# Side-chain swaps in a minibinder against 3-dehydroquinate dehydratase

Target, 3-dehydroquinate dehydratase: MPSTIFVLNGPNLNALGKREPGIYGGKTLADIEAMCKEEAKLLGFDVDFRQSNHEGTLVDWLHEAGEKAVGIAINPAAYGHTSIAMHDAIRAITVPVVELHLSNIHAREEFRHKSMIAPAVKGVICGFGAQSYILALHALKNLTEKSK

Starting minibinder: SLSEEEQRRLIADAAYIAAVIFSEQDDLSDDELLNKLVAFIKRLFKDDGFSDEMVEESVQRGFDRFKNQ

In silico complex, binder last:
Amino acid sequence: MPSTIFVLNGPNLNALGKREPGIYGGKTLADIEAMCKEEAKLLGFDVDFRQSNHEGTLVDWLHEAGEKAVGIAINPAAYGHTSIAMHDAIRAITVPVVELHLSNIHAREEFRHKSMIAPAVKGVICGFGAQSYILALHALKNLTEKSK
Amino acid sequence: SLSEEEQRRLIADAAYIAAVIFSEQDDLSDDELLNKLVAFIKRLFKDDGFSDEMVEESVQRGFDRFKNQ
Repeated sequence: MPSTIFVLNGPNLNALGKREPGIYGGKTLADIEAMCKEEAKLLGFDVDFRQSNHEGTLVDWLHEAGEKAVGIAINPAAYGHTSIAMHDAIRAITVPVVELHLSNIHAREEFRHKSMIAPAVKGVICGFGAQSYILALHALKNLTEKSK
Repeated sequence: SLSEEEQRRLIADAAYIAAVIFSEQDDLSDDELLNKLVAFIKRLFKDDGFSDEMVEESVQRGFDRFKNQ
């Protein structure tokens, strides 16, 4: 039975591809979900793909993934820069978590340069558009399987 | 839209990250790792309209950066 990776998406990502197409060339979150599920099949994972604008829901999903998943890829969007609650949830669970962003957050506004969750995650992948998700899935395969 | 040089840099950066990931998985020779990177990056960017030649050249740049760290 294939292990499950949770792919969690923070606020406003439900509008992706509809309002700011220049960073990613118009791909929607549904397009990214399909890409993730296709790549996960090649890697031998199932993907549980979710999005919420609500910080508390993302916290609950981190805990749920700690019980049900072997790893987490999270695009925390704005909450990555602000959420101590998500930081603490990540520290409370034992599965590896990889943070990702579509854009290079270090090339954006100063208030985006710091991630509150980065000290709690295993690694950060940013700046590759939708492919940040695919790279995160591959990182999680390495982290969850430890193959030679 | 990205310029050609921006596209090459994006691909090289992706290849660098992939090299870090894949070098942890197996004891790959340099040639085996490079071949794996080229195949992976071509699949990753299959819908972006990059030529095979641009991908191969840009992956080599990312691989060289990985080897020099």

All structures, and all judgments of whether a swap raised, lowered or preserved binding, were computed rather than measured.

## Design 1: L10R and F40M

In the binder, Leu10 of helix 1 rested on the target's Phe128, and Phe40 of helix 2 lay against the target's Leu135 and His138. The predicted effect of L10R with F40M on affinity was detrimental, so the starting sequence remained the reference, the best design so far. The binder could not be placed reliably. Either a charge beside Phe128 or the loss of an aromatic ring may have been responsible.

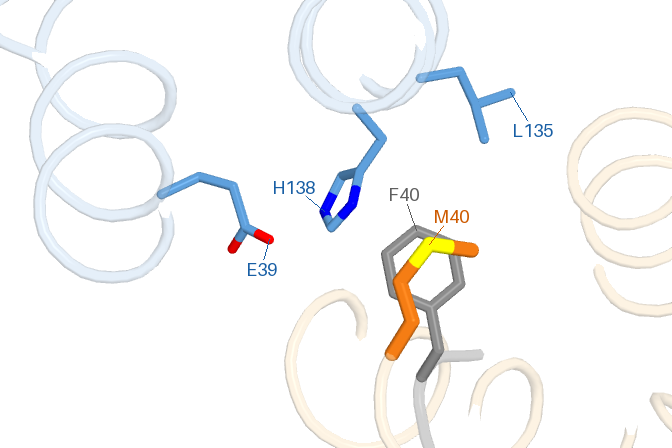
F40M near target Glu39, Leu135 and His138, with the old side chain gray, the new one orange and target residues blue. Throughout, dashed lines are the polar contacts of just the one model drawn; the discussion ignores those that don't recur across predictions.

## Design 2: F40Y and L44M

F40Y added a hydroxyl to the same ring. L44M replaced a leucine that touched the target's Gln131 and Ile134 and hydrogen-bonded to Gln131 through the backbone. Against the reference, the pair was predicted to make a poorer binder. No dependable binding geometry emerged. Both swaps were conservative, suggesting that at least one site was sensitive to shape or polarity.

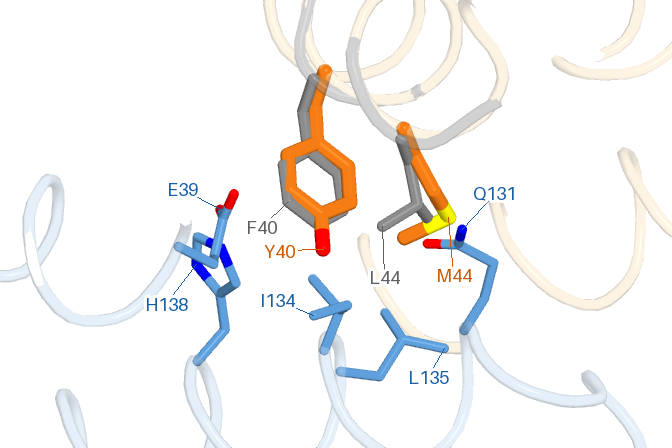
F40Y and L44M near target Glu39, Gln131, Ile134, Leu135 and His138.

## Design 3: E4D

E4D shortened the binder's Glu4, which had no lasting target contact. From what the model said, it likely had little effect on binding, and it was not kept. Asp4 also stayed clear of the target. Elsewhere, the binder's Arg43 lost contact with the target's Leu42, apparently at little cost.

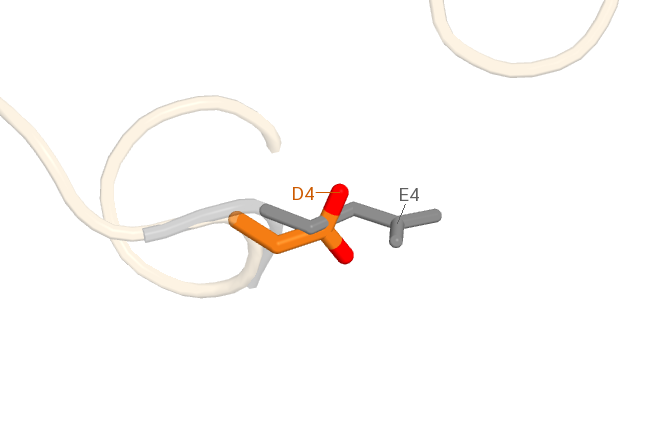
E4D, with no target residue close enough to draw.

## Design 4: Q25A

The binder's Gln25, in helix 1, leaned on the target's Asn142. According to the prediction, Q25A bound about as well as the reference, which stayed in place. Alanine still reached Asn142, so the glutamine amide seemed dispensable in this background.

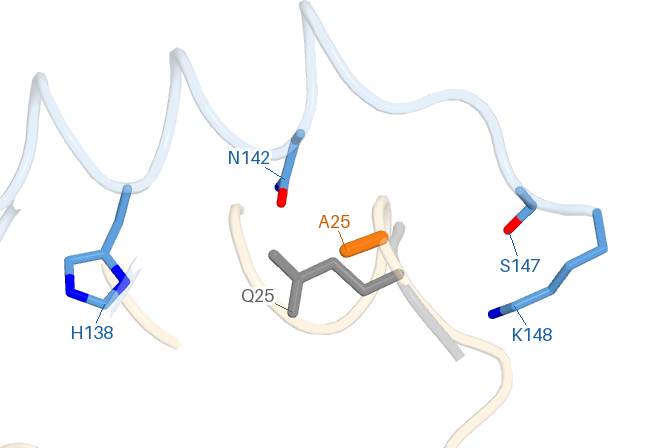
Q25A near target His138, Asn142, Ser147 and Lys148.

## Design 5: I17V

I17V removed one carbon from the binder's Ile17, which sat against the target's Phe128. Predicted affinity was higher, and this design became the reference. Val17 kept Phe128 and also touched the target's Leu135. The smaller branched side chain may have let helix 1 settle more closely onto these two nonpolar residues.

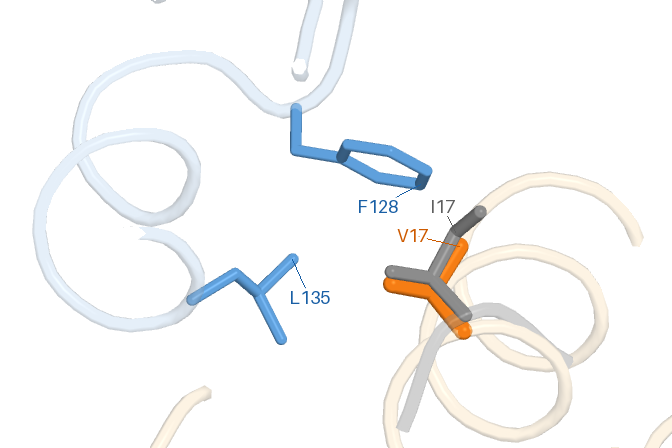
I17V beside target Phe128 and Leu135.

## Design 6: I21V

One turn along the helix, I21V trimmed the binder's Ile21, which contacted the target's His138 and Ala139. The expected effect on affinity was harmful, and the swap was dropped. The complex could not be modelled with confidence. Isoleucine's extra carbon may have been needed to fill the space over the small Ala139.

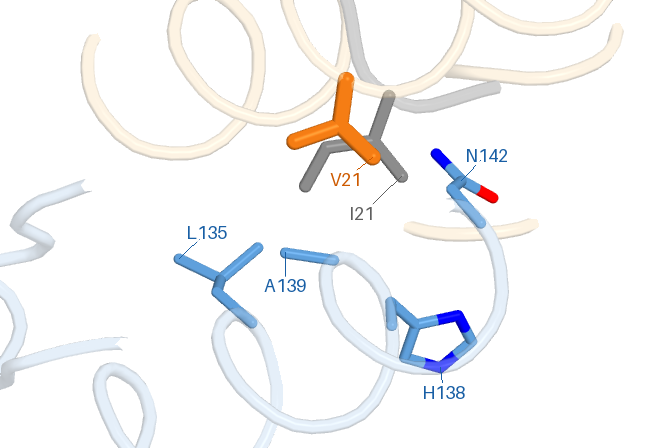
I21V near target Leu135, His138, Ala139 and Asn142.

## Design 7: R43H

The binder's Arg43, in helix 2, formed a salt bridge with the target's Glu39. Against the reference, R43H was predicted to leave binding roughly unchanged, and it was not adopted. His43 lay against Glu39 and hydrogen-bonded to it, while the binder's Phe22 and Phe40 lost contacts with the target's His138 and Ile134, respectively. A hydrogen bond could apparently stand in for the salt bridge.

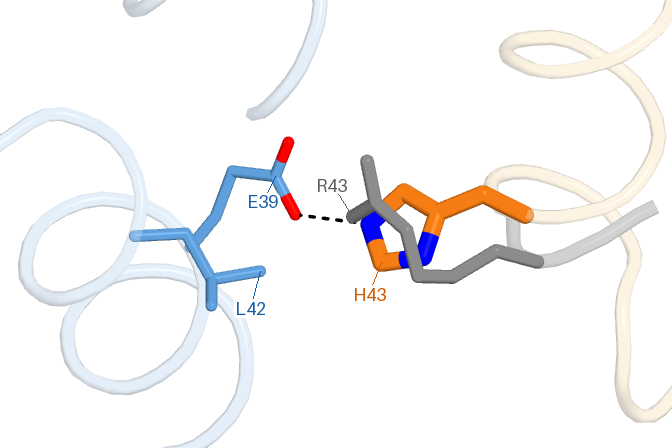
R43H near target Glu39 and Leu42.

## Design 8: F45G

F45G removed the side chain of the binder's Phe45, which covered the target's Gln131. By the model's account, it likely diminished binding, so Phe45 stayed. The binder's position became uncertain. Glycine offered no packing surface and may also have loosened the end of helix 2.

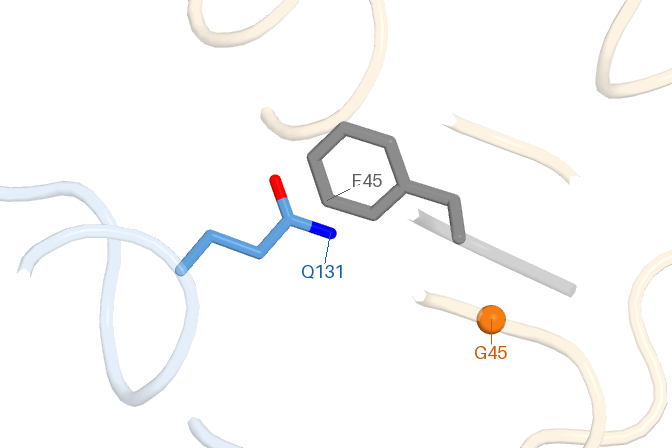
F45G beside target Gln131.

## Design 9: I11L

The binder's Ile11, in helix 1, made no consistent contact with the target. According to the prediction, I11L bound better than the reference, and it was carried forward alongside I17V. Leu11 made no consistent contact either, so the interface did not explain the gain. Leucine's greater preference for helices was one possible cause.

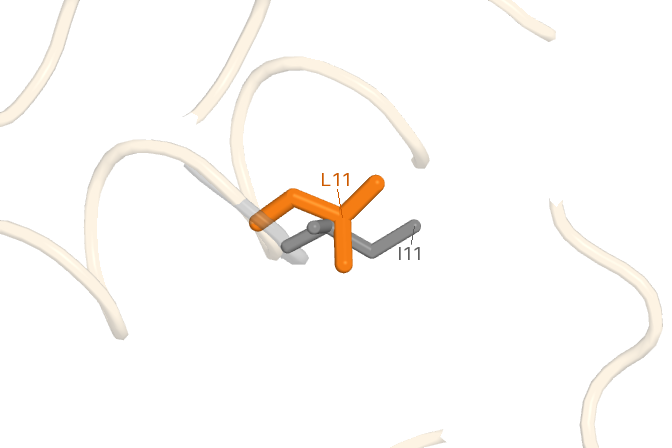
I11L, with no target residue within drawing range.

## Design 10: D48E

D48E lengthened the binder's Asp48, a loop residue without a persistent target partner. Computed affinity was similar to that of the reference, which was retained. Glu48 preserved the charge and likewise found no regular partner.

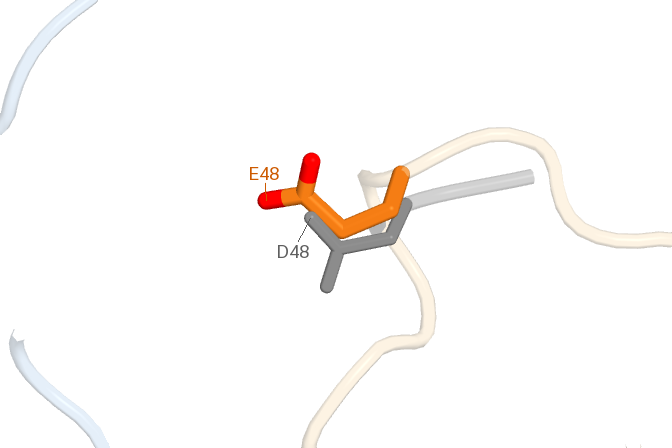
D48E, with no target residue near enough to show.

## Design 11: L10I and L44Q

L10I shifted the branching of the binder residue on the target's Phe128, and L44Q put an amide in place of the leucine on the target's Gln131 and Ile134. The predicted effect on affinity was severely detrimental, and both were discarded. No trustworthy arrangement of the complex was found. A polar group against Ile134 was a plausible cause, though L10I could also have contributed.

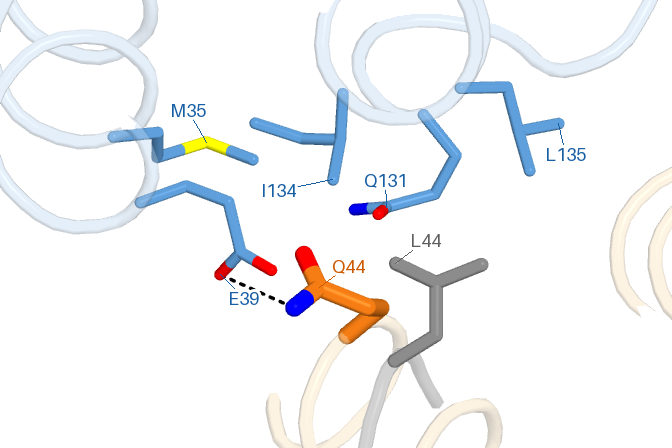
L44Q near target Met35, Glu39, Gln131, Ile134 and Leu135.

## Design 12: V20N and D48E

Neither the binder's Val20, in helix 1, nor its Asp48 touched the target consistently. Against the reference, V20N with D48E was predicted to make a better binder, and both swaps were kept. Neither new residue formed a lasting contact, leaving the gain unexplained. Because D48E alone had been neutral in the same background, the benefit probably depended on Asn20, by itself or with Glu48.

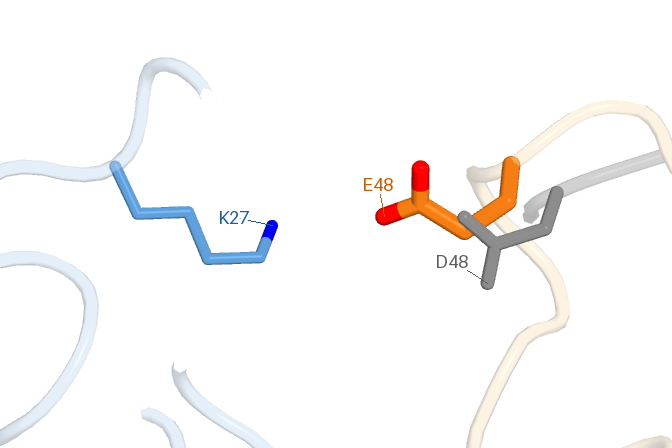
D48E near target Lys27.

## Design 13: R43W

R43W put a bulky aromatic in place of the binder's arginine that paired with the target's Glu39. From what the model said, it likely weakened binding greatly, and Arg43 stayed. Trp43 touched Glu39 and Ile134 without a salt bridge. The binder's Leu44 gained contact with the target's Leu135, but its Val17 lost Leu135 and its Phe22 lost His138. Unlike histidine, tryptophan made no hydrogen bond to Glu39, and its bulk may have shifted the binder.

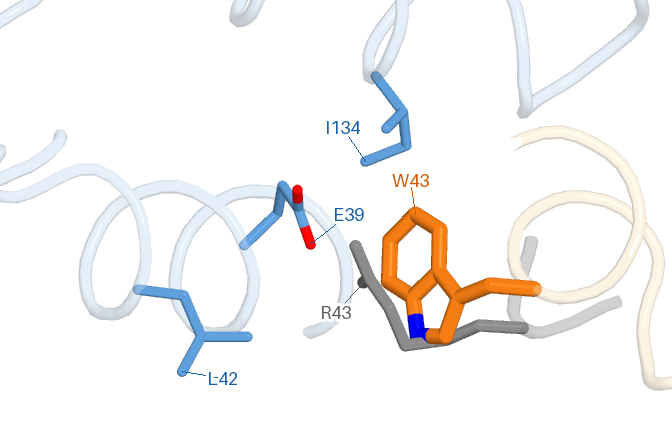
R43W near target Glu39, Leu42 and Ile134.

## Design 14: R43F and L44H

These swaps replaced the binder's Arg43, partner of the target's Glu39, and Leu44, which lay on the target's Gln131 and Ile134. According to the prediction, the variant bound worse than the reference, and it was set aside. Phe43 had no steady partner. His44 kept the leucine's contacts and added hydrogen bonds to Glu39 and Gln131, while the binder's Phe40 reached the target's Ile134 and its Asp47 paired with the target's Lys27. These additions seemingly could not offset losing the Glu39 salt bridge, the leucine's nonpolar character, or both.

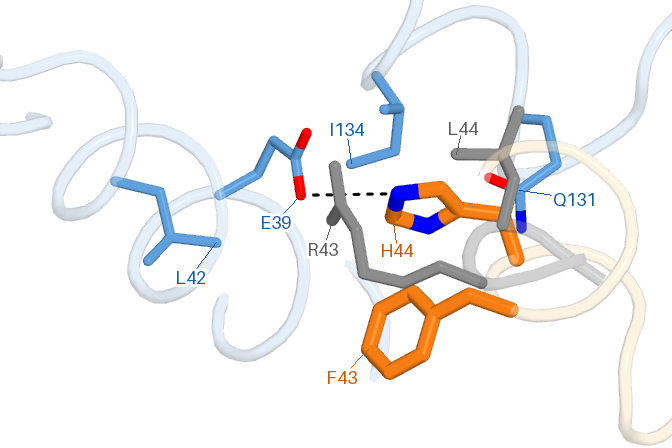
L44H and R43F near target Glu39, Leu42, Gln131 and Ile134.

## Design 15: D13E and F45Q

The binder's Asp13 lay against the target's Phe128, and its Phe45 against Gln131. With D13E and F45Q, predicted affinity was far lower, and the reference stood. Glu13 still touched Phe128, but Gln45 only grazed Gln131, and the backbone hydrogen bond between the binder's Leu44 and Gln131 disappeared. The binder gained contacts from Phe40 to the target's Ile134 and from Glu48 to its Lys27, the latter a salt bridge. Poorer coverage of Gln131 seemed the likelier cause, although the swaps were not separated.

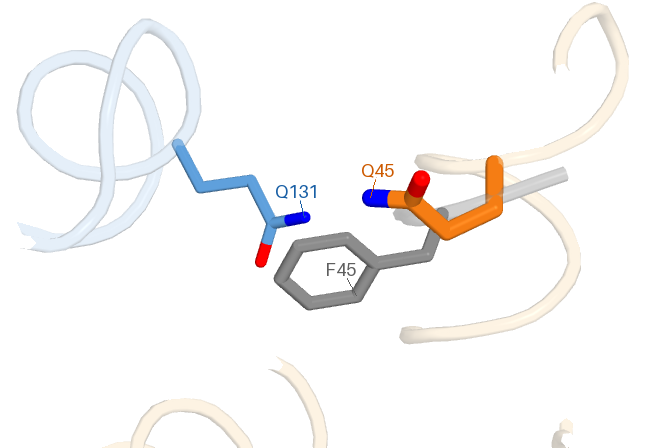
F45Q beside target Gln131.

## Design 16: F45W

F45W enlarged the binder's aromatic side chain on the target's Gln131. The expected effect on affinity was beneficial, and this design became the reference. Trp45 kept the same partner and added no other. Its broader ring probably covered Gln131 better, consistent with the poorer predictions for glycine and for the glutamine-containing pair.

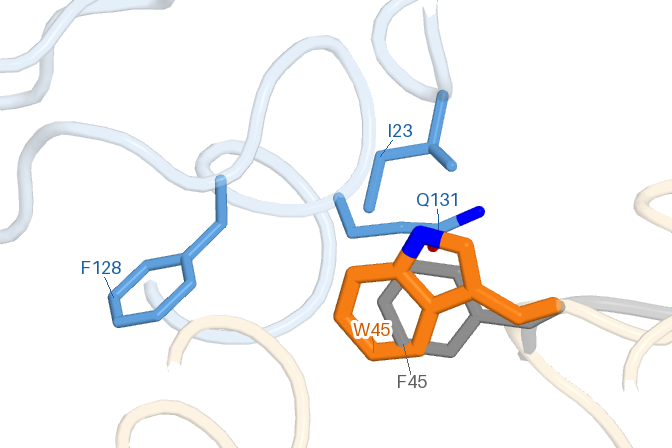
F45W near target Ile23, Phe128 and Gln131.

## Design 17: I21V

In the current reference, the binder's Ile21 touched the target's His138 and Ala139 and made a backbone hydrogen bond to Asn142. In this background, I21V was predicted to make a much poorer binder, and it was rejected. Val21 retained all these contacts, but the binder's Val17 lost the target's Leu135. The shorter side chain may have packed less fully and altered how helix 1 sat.

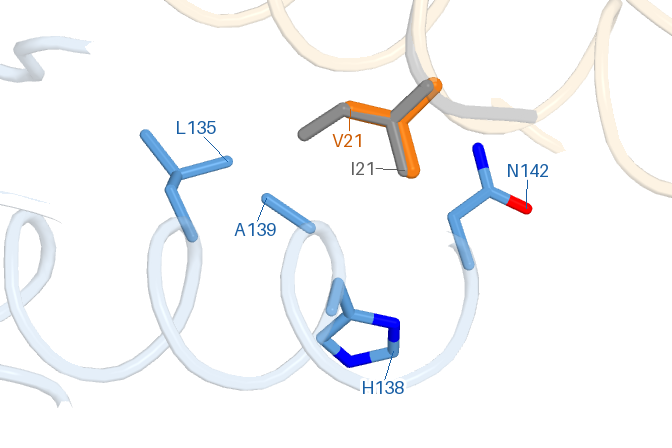
I21V beside target Leu135, His138, Ala139 and Asn142.

## Design 18: E48D

E48D returned the binder's loop residue 48, which lacked a steady target contact, to aspartate. The model suggested little change in binding, so Glu48 remained. Asp48 also had no regular partner, supporting the view that the earlier paired gain depended on Asn20.

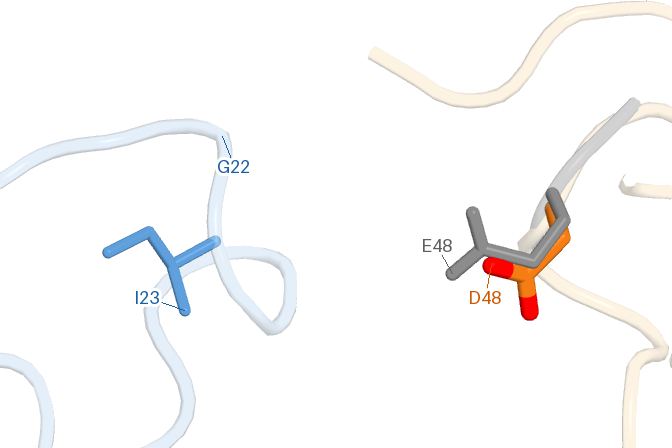
E48D near target Gly22 and Ile23.

## The resulting binder

The best design overall was Design 16, carrying I11L, I17V, V20N, F45W and D48E. It was predicted to bind far better than the starting sequence, with a confidently modelled interface.

Final sequence: SLSEEEQRRLLADAAYVAANIFSEQDDLSDDELLNKLVAFIKRLWKDEGFSDEMVEESVQRGFDRFKNQ

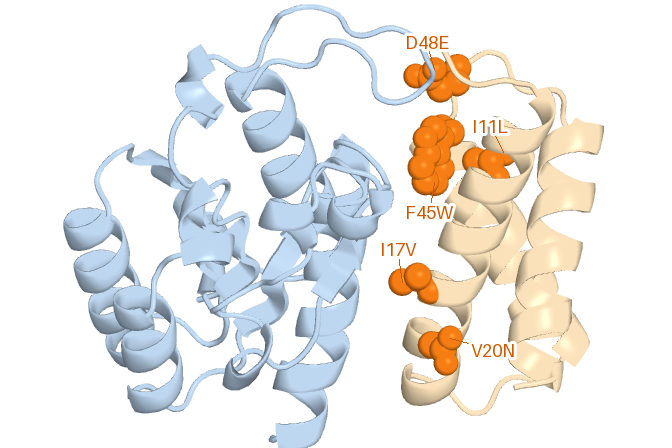
The final complex, with the target pale blue, the binder pale orange and side chains that differ from the start as orange spheres.

## What the predictions favored

On helix 1, the binder's Leu10, Asp13, Ala14 and Val17 gathered around the target's Phe128, with Val17 also reaching Leu135. Ile21, Phe22 and Gln25 continued the interface over the target's His138, Ala139 and Asn142. The predictions favored valine over isoleucine at 17 but isoleucine over valine at 21, and they tolerated alanine at 25. Outside the contact surface, they favored Leu11 and probably Asn20, with either acidic residue at 48.

On helix 2, they favored a large aromatic at 45, preferably tryptophan, over the target's Gln131. Position 43 suited a polar partner for the target's Glu39, either arginine or histidine. Phe40 on the target's Leu135 and His138, Leu44 on its Gln131 and Ile134, and helix 1's Leu10 were safest left alone, although they were only ever swapped in pairs.

The changes to avoid were shortening Ile21, removing the ring at 45 and placing a large hydrophobic aromatic at 43. Extra hydrogen bonds or a salt bridge to the target's Lys27 did not rescue predicted binding when these central positions were disturbed.